Minibinder variants against a DUF6457 domain-containing protein

The target was a DUF6457 domain-containing protein from Actinomycetes, or possibly one domain of it.

Target sequence: MNTLDAWTTHVCHALDLDPGSLDRDLLLDLTKEVAHGVARPAAPLTAFLVGLAAGREGGGAQEVRAACEVVARLALEWSEQGLAR

Starting binder sequence: SEEDDEDWLSNDEDDGGNWNPLDMKLLVLGMIYFGMAILRAEQKKLSLKLLNVIERLGKELKRMLEKIGAPQWLINFVERFIEFIREEKKKV

Modelled complex:
Amino acid sequence: MNTLDAWTTHVCHALDLDPGSLDRDLLLDLTKEVAHGVARPAAPLTAFLVGLAAGREGGGAQEVRAACEVVARLALEWSEQGLAR
Amino acid sequence: SEEDDEDWLSNDEDDGGNWNPLDMKLLVLGMIYFGMAILRAEQKKLSLKLLNVIERLGKELKRMLEKIGAPQWLINFVERFIEFIREEKKKV
Repeated sequence: MNTLDAWTTHVCHALDLDPGSLDRDLLLDLTKEVAHGVARPAAPLTAFLVGLAAGREGGGAQEVRAACEVVARLALEWSEQGLAR
Repeated sequence: SEEDDEDWLSNDEDDGGNWNPLDMKLLVLGMIYFGMAILRAEQKKLSLKLLNVIERLGKELKRMLEKIGAPQWLINFVERFIEFIREEKKKV
């Protein structure tokens, strides 16, 4: 079991969640886009906000995916503006 | 054909800290679960046992942020939710 699998299993077991409920590849891709397009500390902050938003919708894999898609679009728009907000 | 995951975590000093790829990935996954757990605690009364677990996760995430030298505002952000969980525990 690789380190990410072990971490996910540990956290999900502690919170009584199904470790298969999150699309890890999607989440890591989102993290890369936010870190690159916004700033590296924005990635963990964004992850928290995705969890909060998805939890409002039931916390399932589809809700996480939907929240990730919104954030990915926002990160791209931010990057295209550069830092001129 | 694209760059691997480590390209976005190069040694750019702009952010302050050691943002290595493995720590960032662990932190992201943990933060997602922490956000989901915080929302559950806001929406309904949770058992003391579950609140203790959520508090422990928040503390682990805070330690990871400190290890990588994350900005204080991000550490404080996580601390505020750890404090929220502590207050929820007082209601049980």

Every gain, loss or lack of change described here, like every structure, was computed rather than measured.

1. Glu60Asp was made in helix 2 of the starting binder, the first parent, where the glutamate grazed target Trp7 and His10. Predicted binding was unchanged, and the parent was kept. Asp60 had only a faint contact with Trp7, while binder Ile38 lost target Leu52 and binder Leu74 lost target Leu45. Probably neither acidic side chain contributed much beside the indole ring.

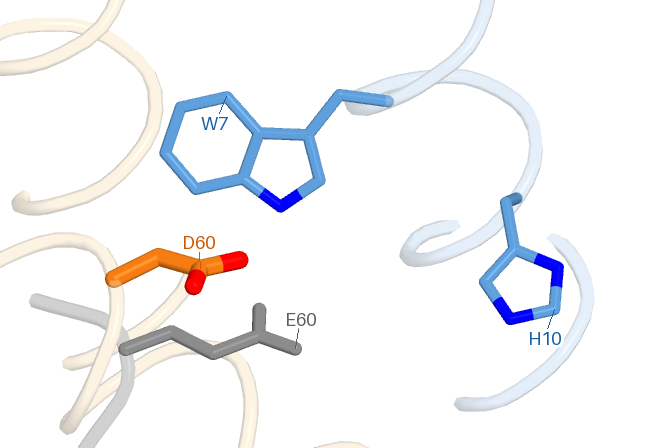
Glu60Asp, with the old side chain in gray, the new one in orange, and target Trp7 and His10 in blue. Only one of the repeated predictions is pictured each time, with dashes for its possible hydrogen bonds; the discussion ignores those that don't recur across predictions.

2. Phe34His replaced a helix 1 ring that lay against target Phe48. The calculation strongly disfavored the edit, and it was dropped. The binder could not be placed reliably, leaving no new contacts to examine. A smaller, more polar imidazole was presumably a poor substitute for a phenyl ring on this hydrophobic surface.

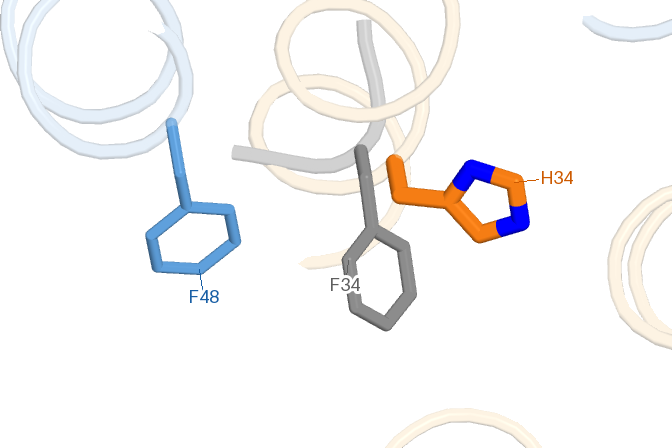
Phe34His, shown with target Phe48.

3. Val28Ile added a carbon to a helix 1 residue that touched target Thr31, Ala43 and Ala47. The calculation had no real preference, so valine stayed. Ile28 held those contacts and also reached target Leu28 and Pro44, while binder Asp7 met target Lys32. The site apparently had room for the extra carbon but no need of it.

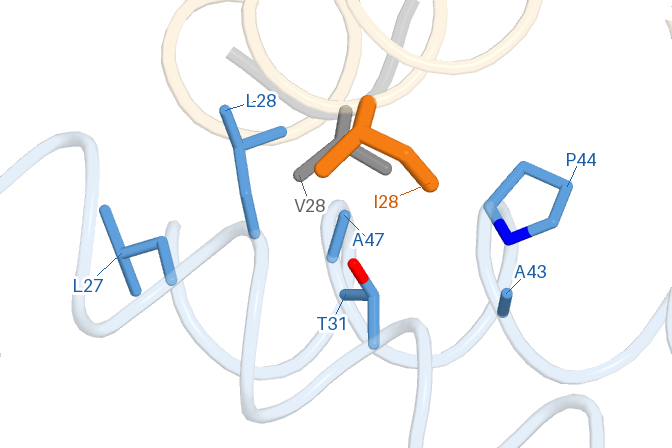
Val28Ile, with target Leu28, Thr31, Ala43, Pro44 and Ala47.

4. Leu29Met altered a helix 1 side chain that rested on target Arg24. Predicted binding stayed level with the parent, and the edit was not retained. Met29 touched target Leu4 as well as Arg24, and binder Ile38 lost target Leu52. A flexible hydrophobic chain of similar volume seemed to do the same job as leucine.

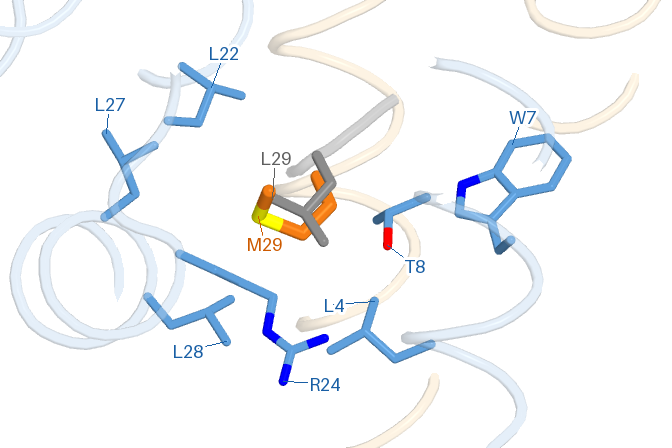
Leu29Met among target residues including Leu4, Trp7, Arg24 and Leu28.

5. Met31Ile changed the helix 1 residue that contacted target Pro44, Ala47 and Phe48. Predicted binding was greatly reduced, and methionine was kept. No dependable model of the complex emerged, so the cause could only be inferred. Isoleucine is shorter and branches next to the backbone, and it may have been unable to follow a space that suited the flexible methionine.

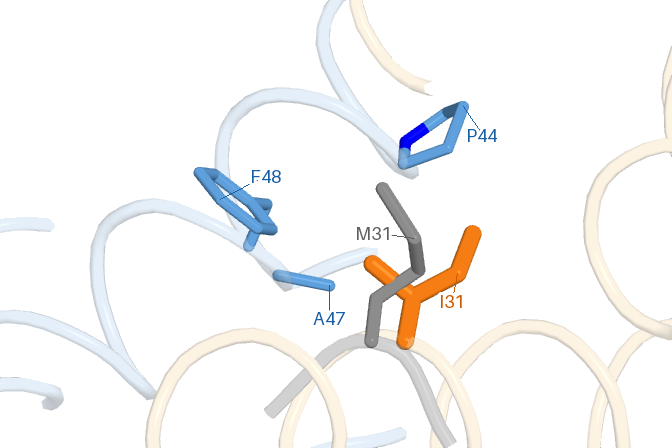
Met31Ile, with target Pro44, Ala47 and Phe48.

6. Leu26Ile was made in helix 1, where leucine lay against target Thr3, Leu4 and Trp7 and its backbone formed a hydrogen bond to Trp7. The edit was neutral in the calculation, and the parent stood. Ile26 kept only the packing against Trp7, and binder Asp15 no longer leaned on target Arg40. The lost contacts, including the hydrogen bond, therefore appeared dispensable.

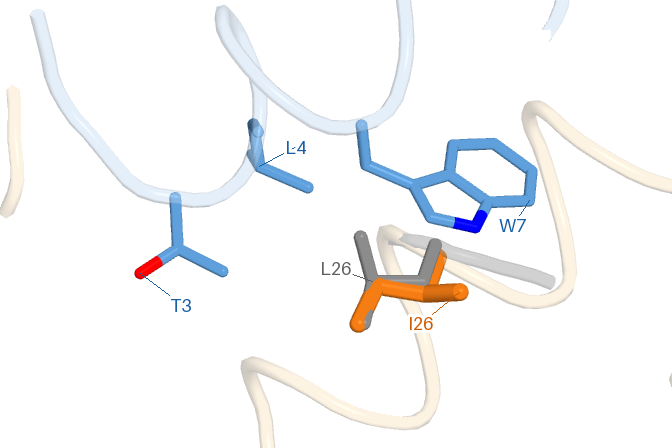
Leu26Ile, shown with target Thr3, Leu4 and Trp7.

7. Leu39Ala shortened a side chain late in helix 1 that touched target Leu52, Gly55 and Arg56. The edit was predicted to strengthen binding greatly, and this variant became the parent. Ala39 touched the same residues, while binder Ile32 gained target Val50 and Gly51, and binder Asp7 gained target Lys32. Glycine leaves a flat patch on a helix where another helix can approach closely. Leucine had probably propped the helices apart at Gly55, whereas a methyl group let them settle together.

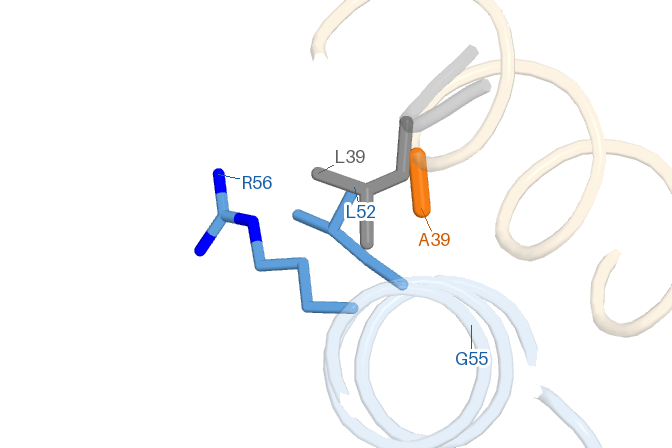
Leu39Ala, with target Leu52, Gly55 and Arg56.

8. Ile32Phe put an aromatic ring at the helix 1 position surrounded by target Leu22, Leu27, Ala47, Val50 and Gly51. Predicted binding was improved, and the edit joined Leu39Ala in the parent. Phe32 kept all those neighbors and extended to target Val64, although a backbone hydrogen bond between binder Met36 and target Gly51 was lost. The ring likely filled a hydrophobic pocket deeper than isoleucine could reach.

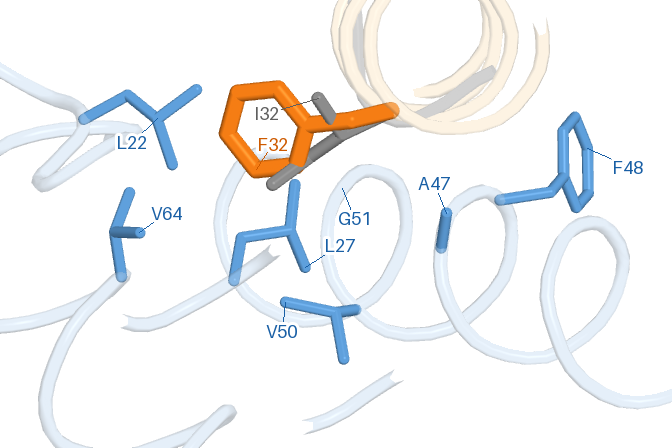
Ile32Phe, with target Leu22, Leu27, Ala47, Val50, Gly51 and Val64.

9. Leu22Lys introduced a charge near the start of binder helix 1, where leucine touched target Thr3. The calculation neither favored nor disfavored it, and leucine stayed. Lys22 found no lasting partner. Binder Lys25, Leu26 and Arg40 lost their packing against target Leu4, Trp7 and Leu17, respectively, while binder Asp12 gained target Arg40. The position was probably peripheral enough for lysine to face solvent.

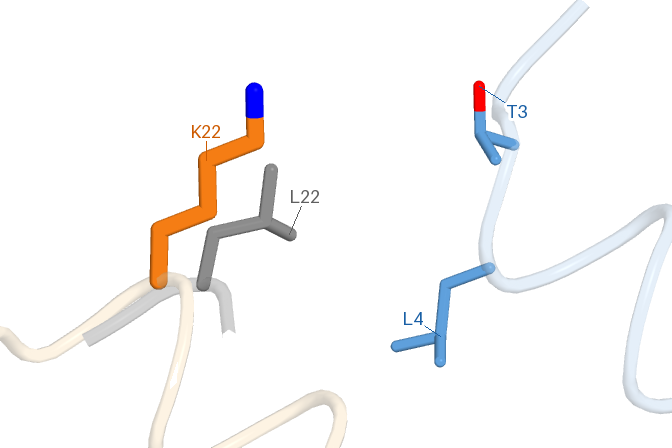
Leu22Lys, shown with target Thr3 and Leu4.

10. Asp14Glu lengthened a residue in the binder's N-terminal loop that had no persistent contact with the target. Predicted binding was unchanged, and the edit was set aside. Glu14 was likewise unengaged, so moving the same charge outward by a methylene presumably altered little.

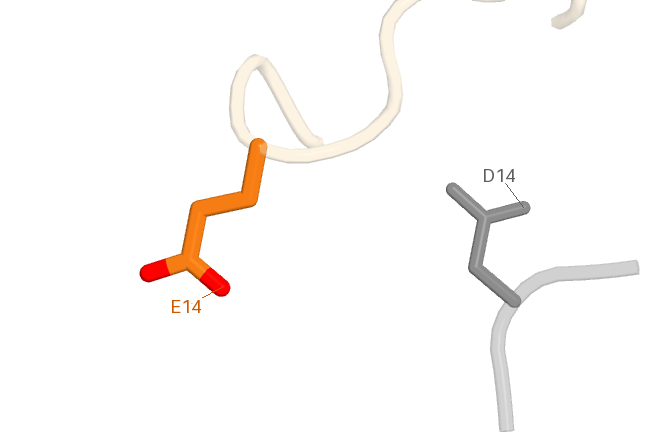
Asp14Glu, with the old binder superimposed on the new pose and no target residue near enough to draw.

11. Glu3Gln removed a charge near the binder's N terminus, at a loop residue with no regular target partner. The calculation was indifferent to it, and the parent remained. Gln3 also formed no stable contact, suggesting that this charge lay too far from the interface to matter.

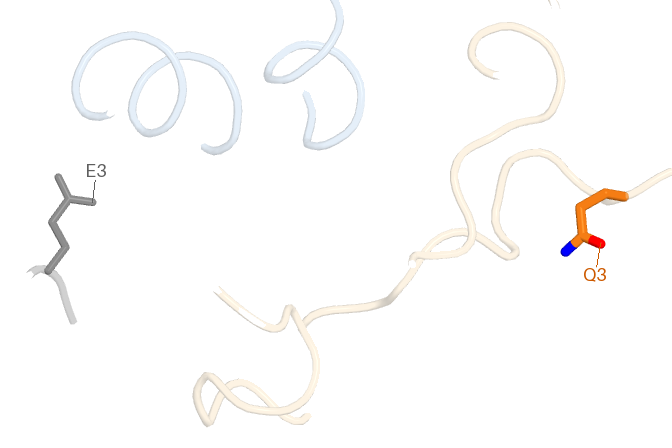
Glu3Gln, with the old binder overlaid on the new pose and no target residue within drawing range.

12. Val28Leu changed the helix 1 valine, which in this parent touched target Leu27, Leu28, Thr31, Ala43 and Ala47. Predicted binding was about the same, so valine was retained. The new leucine traded target Leu27 for Pro44. Binder Leu65 and Leu74 also reached Pro44, and binder Met31 gained target Ala47. Together with Val28Ile, this suggested a site that accepted several aliphatic shapes equally well.

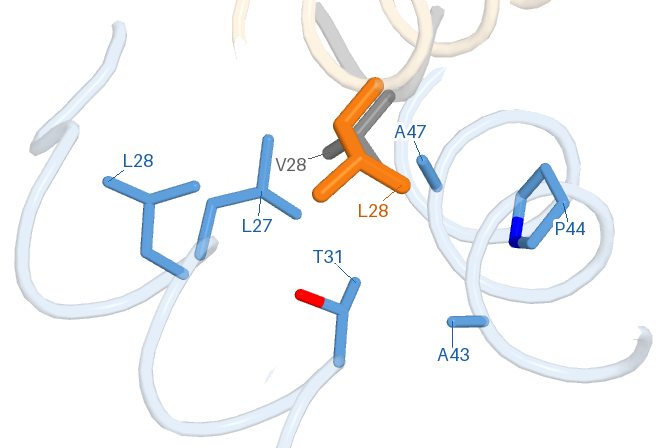
Val28Leu, with target Leu27, Leu28, Thr31, Ala43, Pro44 and Ala47.

13. Asp14Pro placed a rigid residue in the binder's N-terminal loop, where aspartate had no consistent target contact. The edit had no appreciable effect on predicted binding and was not carried forward. Pro14 only brushed target Arg40. With glutamate also tolerated, neither charge nor backbone freedom seemed important here.

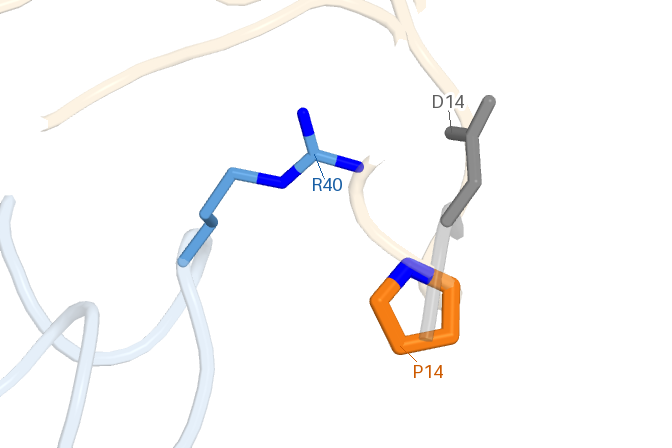
Asp14Pro, shown with target Arg40.

14. Arg40Asn replaced the binder's arginine late in helix 1, which leaned on target Leu17. Predicted binding was unchanged, and the parent was kept. Asn40 made only glancing contact with target Leu17 and Gly55. The long chain and positive charge of arginine apparently added little at this site.

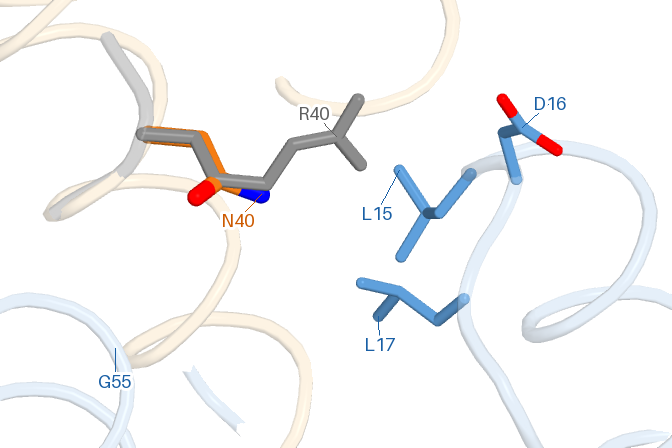
Arg40Asn, with target Leu15, Asp16, Leu17 and Gly55.

15. Glu60Leu exchanged the helix 2 glutamate, which just skimmed target Trp7, for a nonpolar residue. The edit was favored by the calculation and entered the parent. Leu60 packed against Trp7, with no contact changes seen elsewhere. Since aspartate had made no difference here, the gain probably came from covering the indole with hydrocarbon in place of a carboxylate that prefers water.

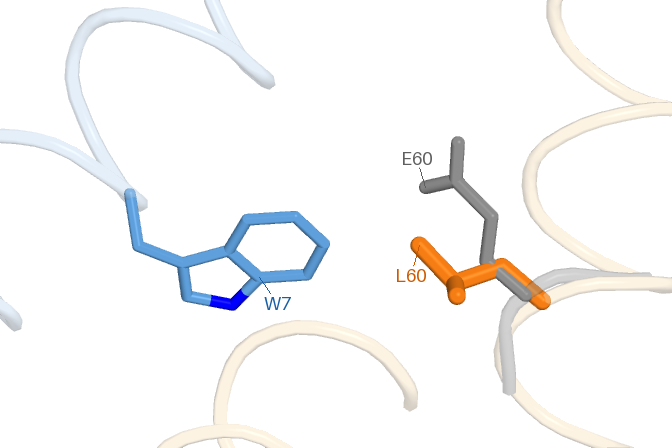
Glu60Leu, shown with target Trp7.

16. Leu26Phe enlarged the helix 1 residue that contacted target Thr3, Leu4 and Trp7 and made a backbone hydrogen bond to Trp7. It was predicted to weaken binding, and leucine stayed. Phe26 kept the same neighbors without the hydrogen bond. Binder Leu22 lost target Thr3 and binder Leu29 lost Trp7, while binder Trp19 gained target Pro41 and Pro44. Isoleucine had given up the same bond at no predicted cost, so the likelier cause was a bulky ring disturbing the adjacent packing.

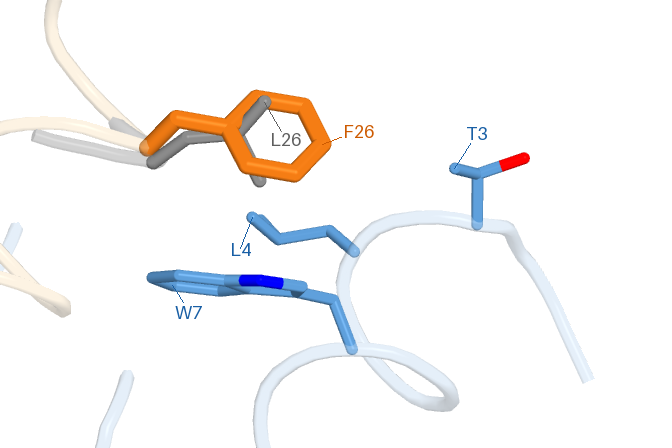
Leu26Phe, with target Thr3, Leu4 and Trp7.

17. Leu50Met altered a helix 2 residue that sat against target Leu15. The calculation rated it about equal to the parent, which was retained. Met50 still touched Leu15, and binder Arg40 lost a hydrogen bond to the backbone of target Asp16. Either hydrophobic side chain seemed adequate to cover Leu15.

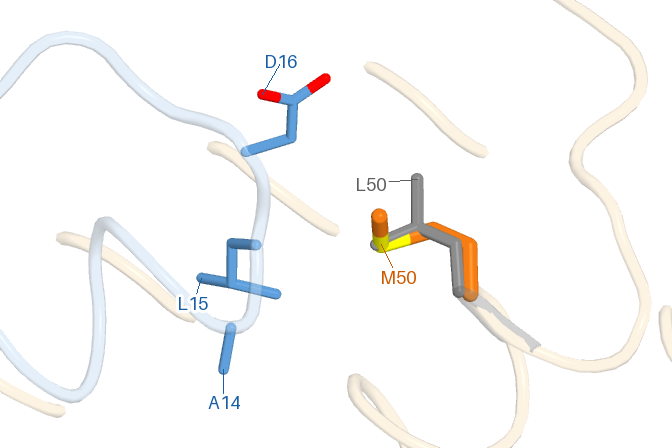
Leu50Met, with target Ala14, Leu15 and Asp16.

The best design overall carried Ile32Phe, Leu39Ala and Glu60Leu, and the calculation strongly favored it over the start.

Final binder sequence: SEEDDEDWLSNDEDDGGNWNPLDMKLLVLGMFYFGMAIARAEQKKLSLKLLNVIERLGKLLKRMLEKIGAPQWLINFVERFIEFIREEKKKV

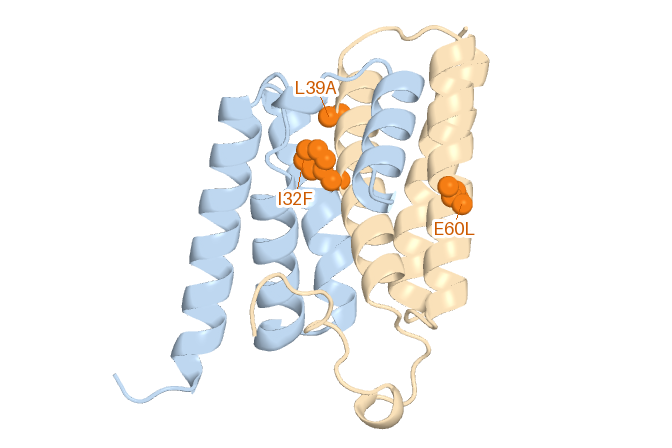
The final complex, with the target in pale blue, the binder in pale orange, and side chains that differ from the start as orange spheres.

Against this target, the predictions favored a largely hydrophobic helix 1 with side chains sized to the surface opposite. The largest gain came from a small residue, alanine, at binder position 39, facing target Leu52, Gly55 and Arg56. Binder position 32 preferred a larger one, phenylalanine, reaching toward target Val64. Binder Met31 and Phe34 appeared essential around target Phe48, suggesting a need for a flexible, unbranched chain and a nonpolar ring, respectively. Around target Trp7, the calculation preferred leucine to an acid at binder position 60, and a medium aliphatic residue at position 26. In the model, binder helix 3 also covered target Pro41, Leu45 and Phe48, but it was never edited.

The predictions argued against isoleucine at binder position 31, histidine at 34, leucine's bulk at 39 and phenylalanine at 26. They tolerated similar hydrophobic residues at binder positions 28, 29 and 50, as well as the edits tried at 3, 14, 22 and 40. Extra contacts alone did not ensure better predicted binding. The favored designs appeared to relieve crowding at target Gly55, fill the pocket leading to Val64 and set a nonpolar side chain against Trp7.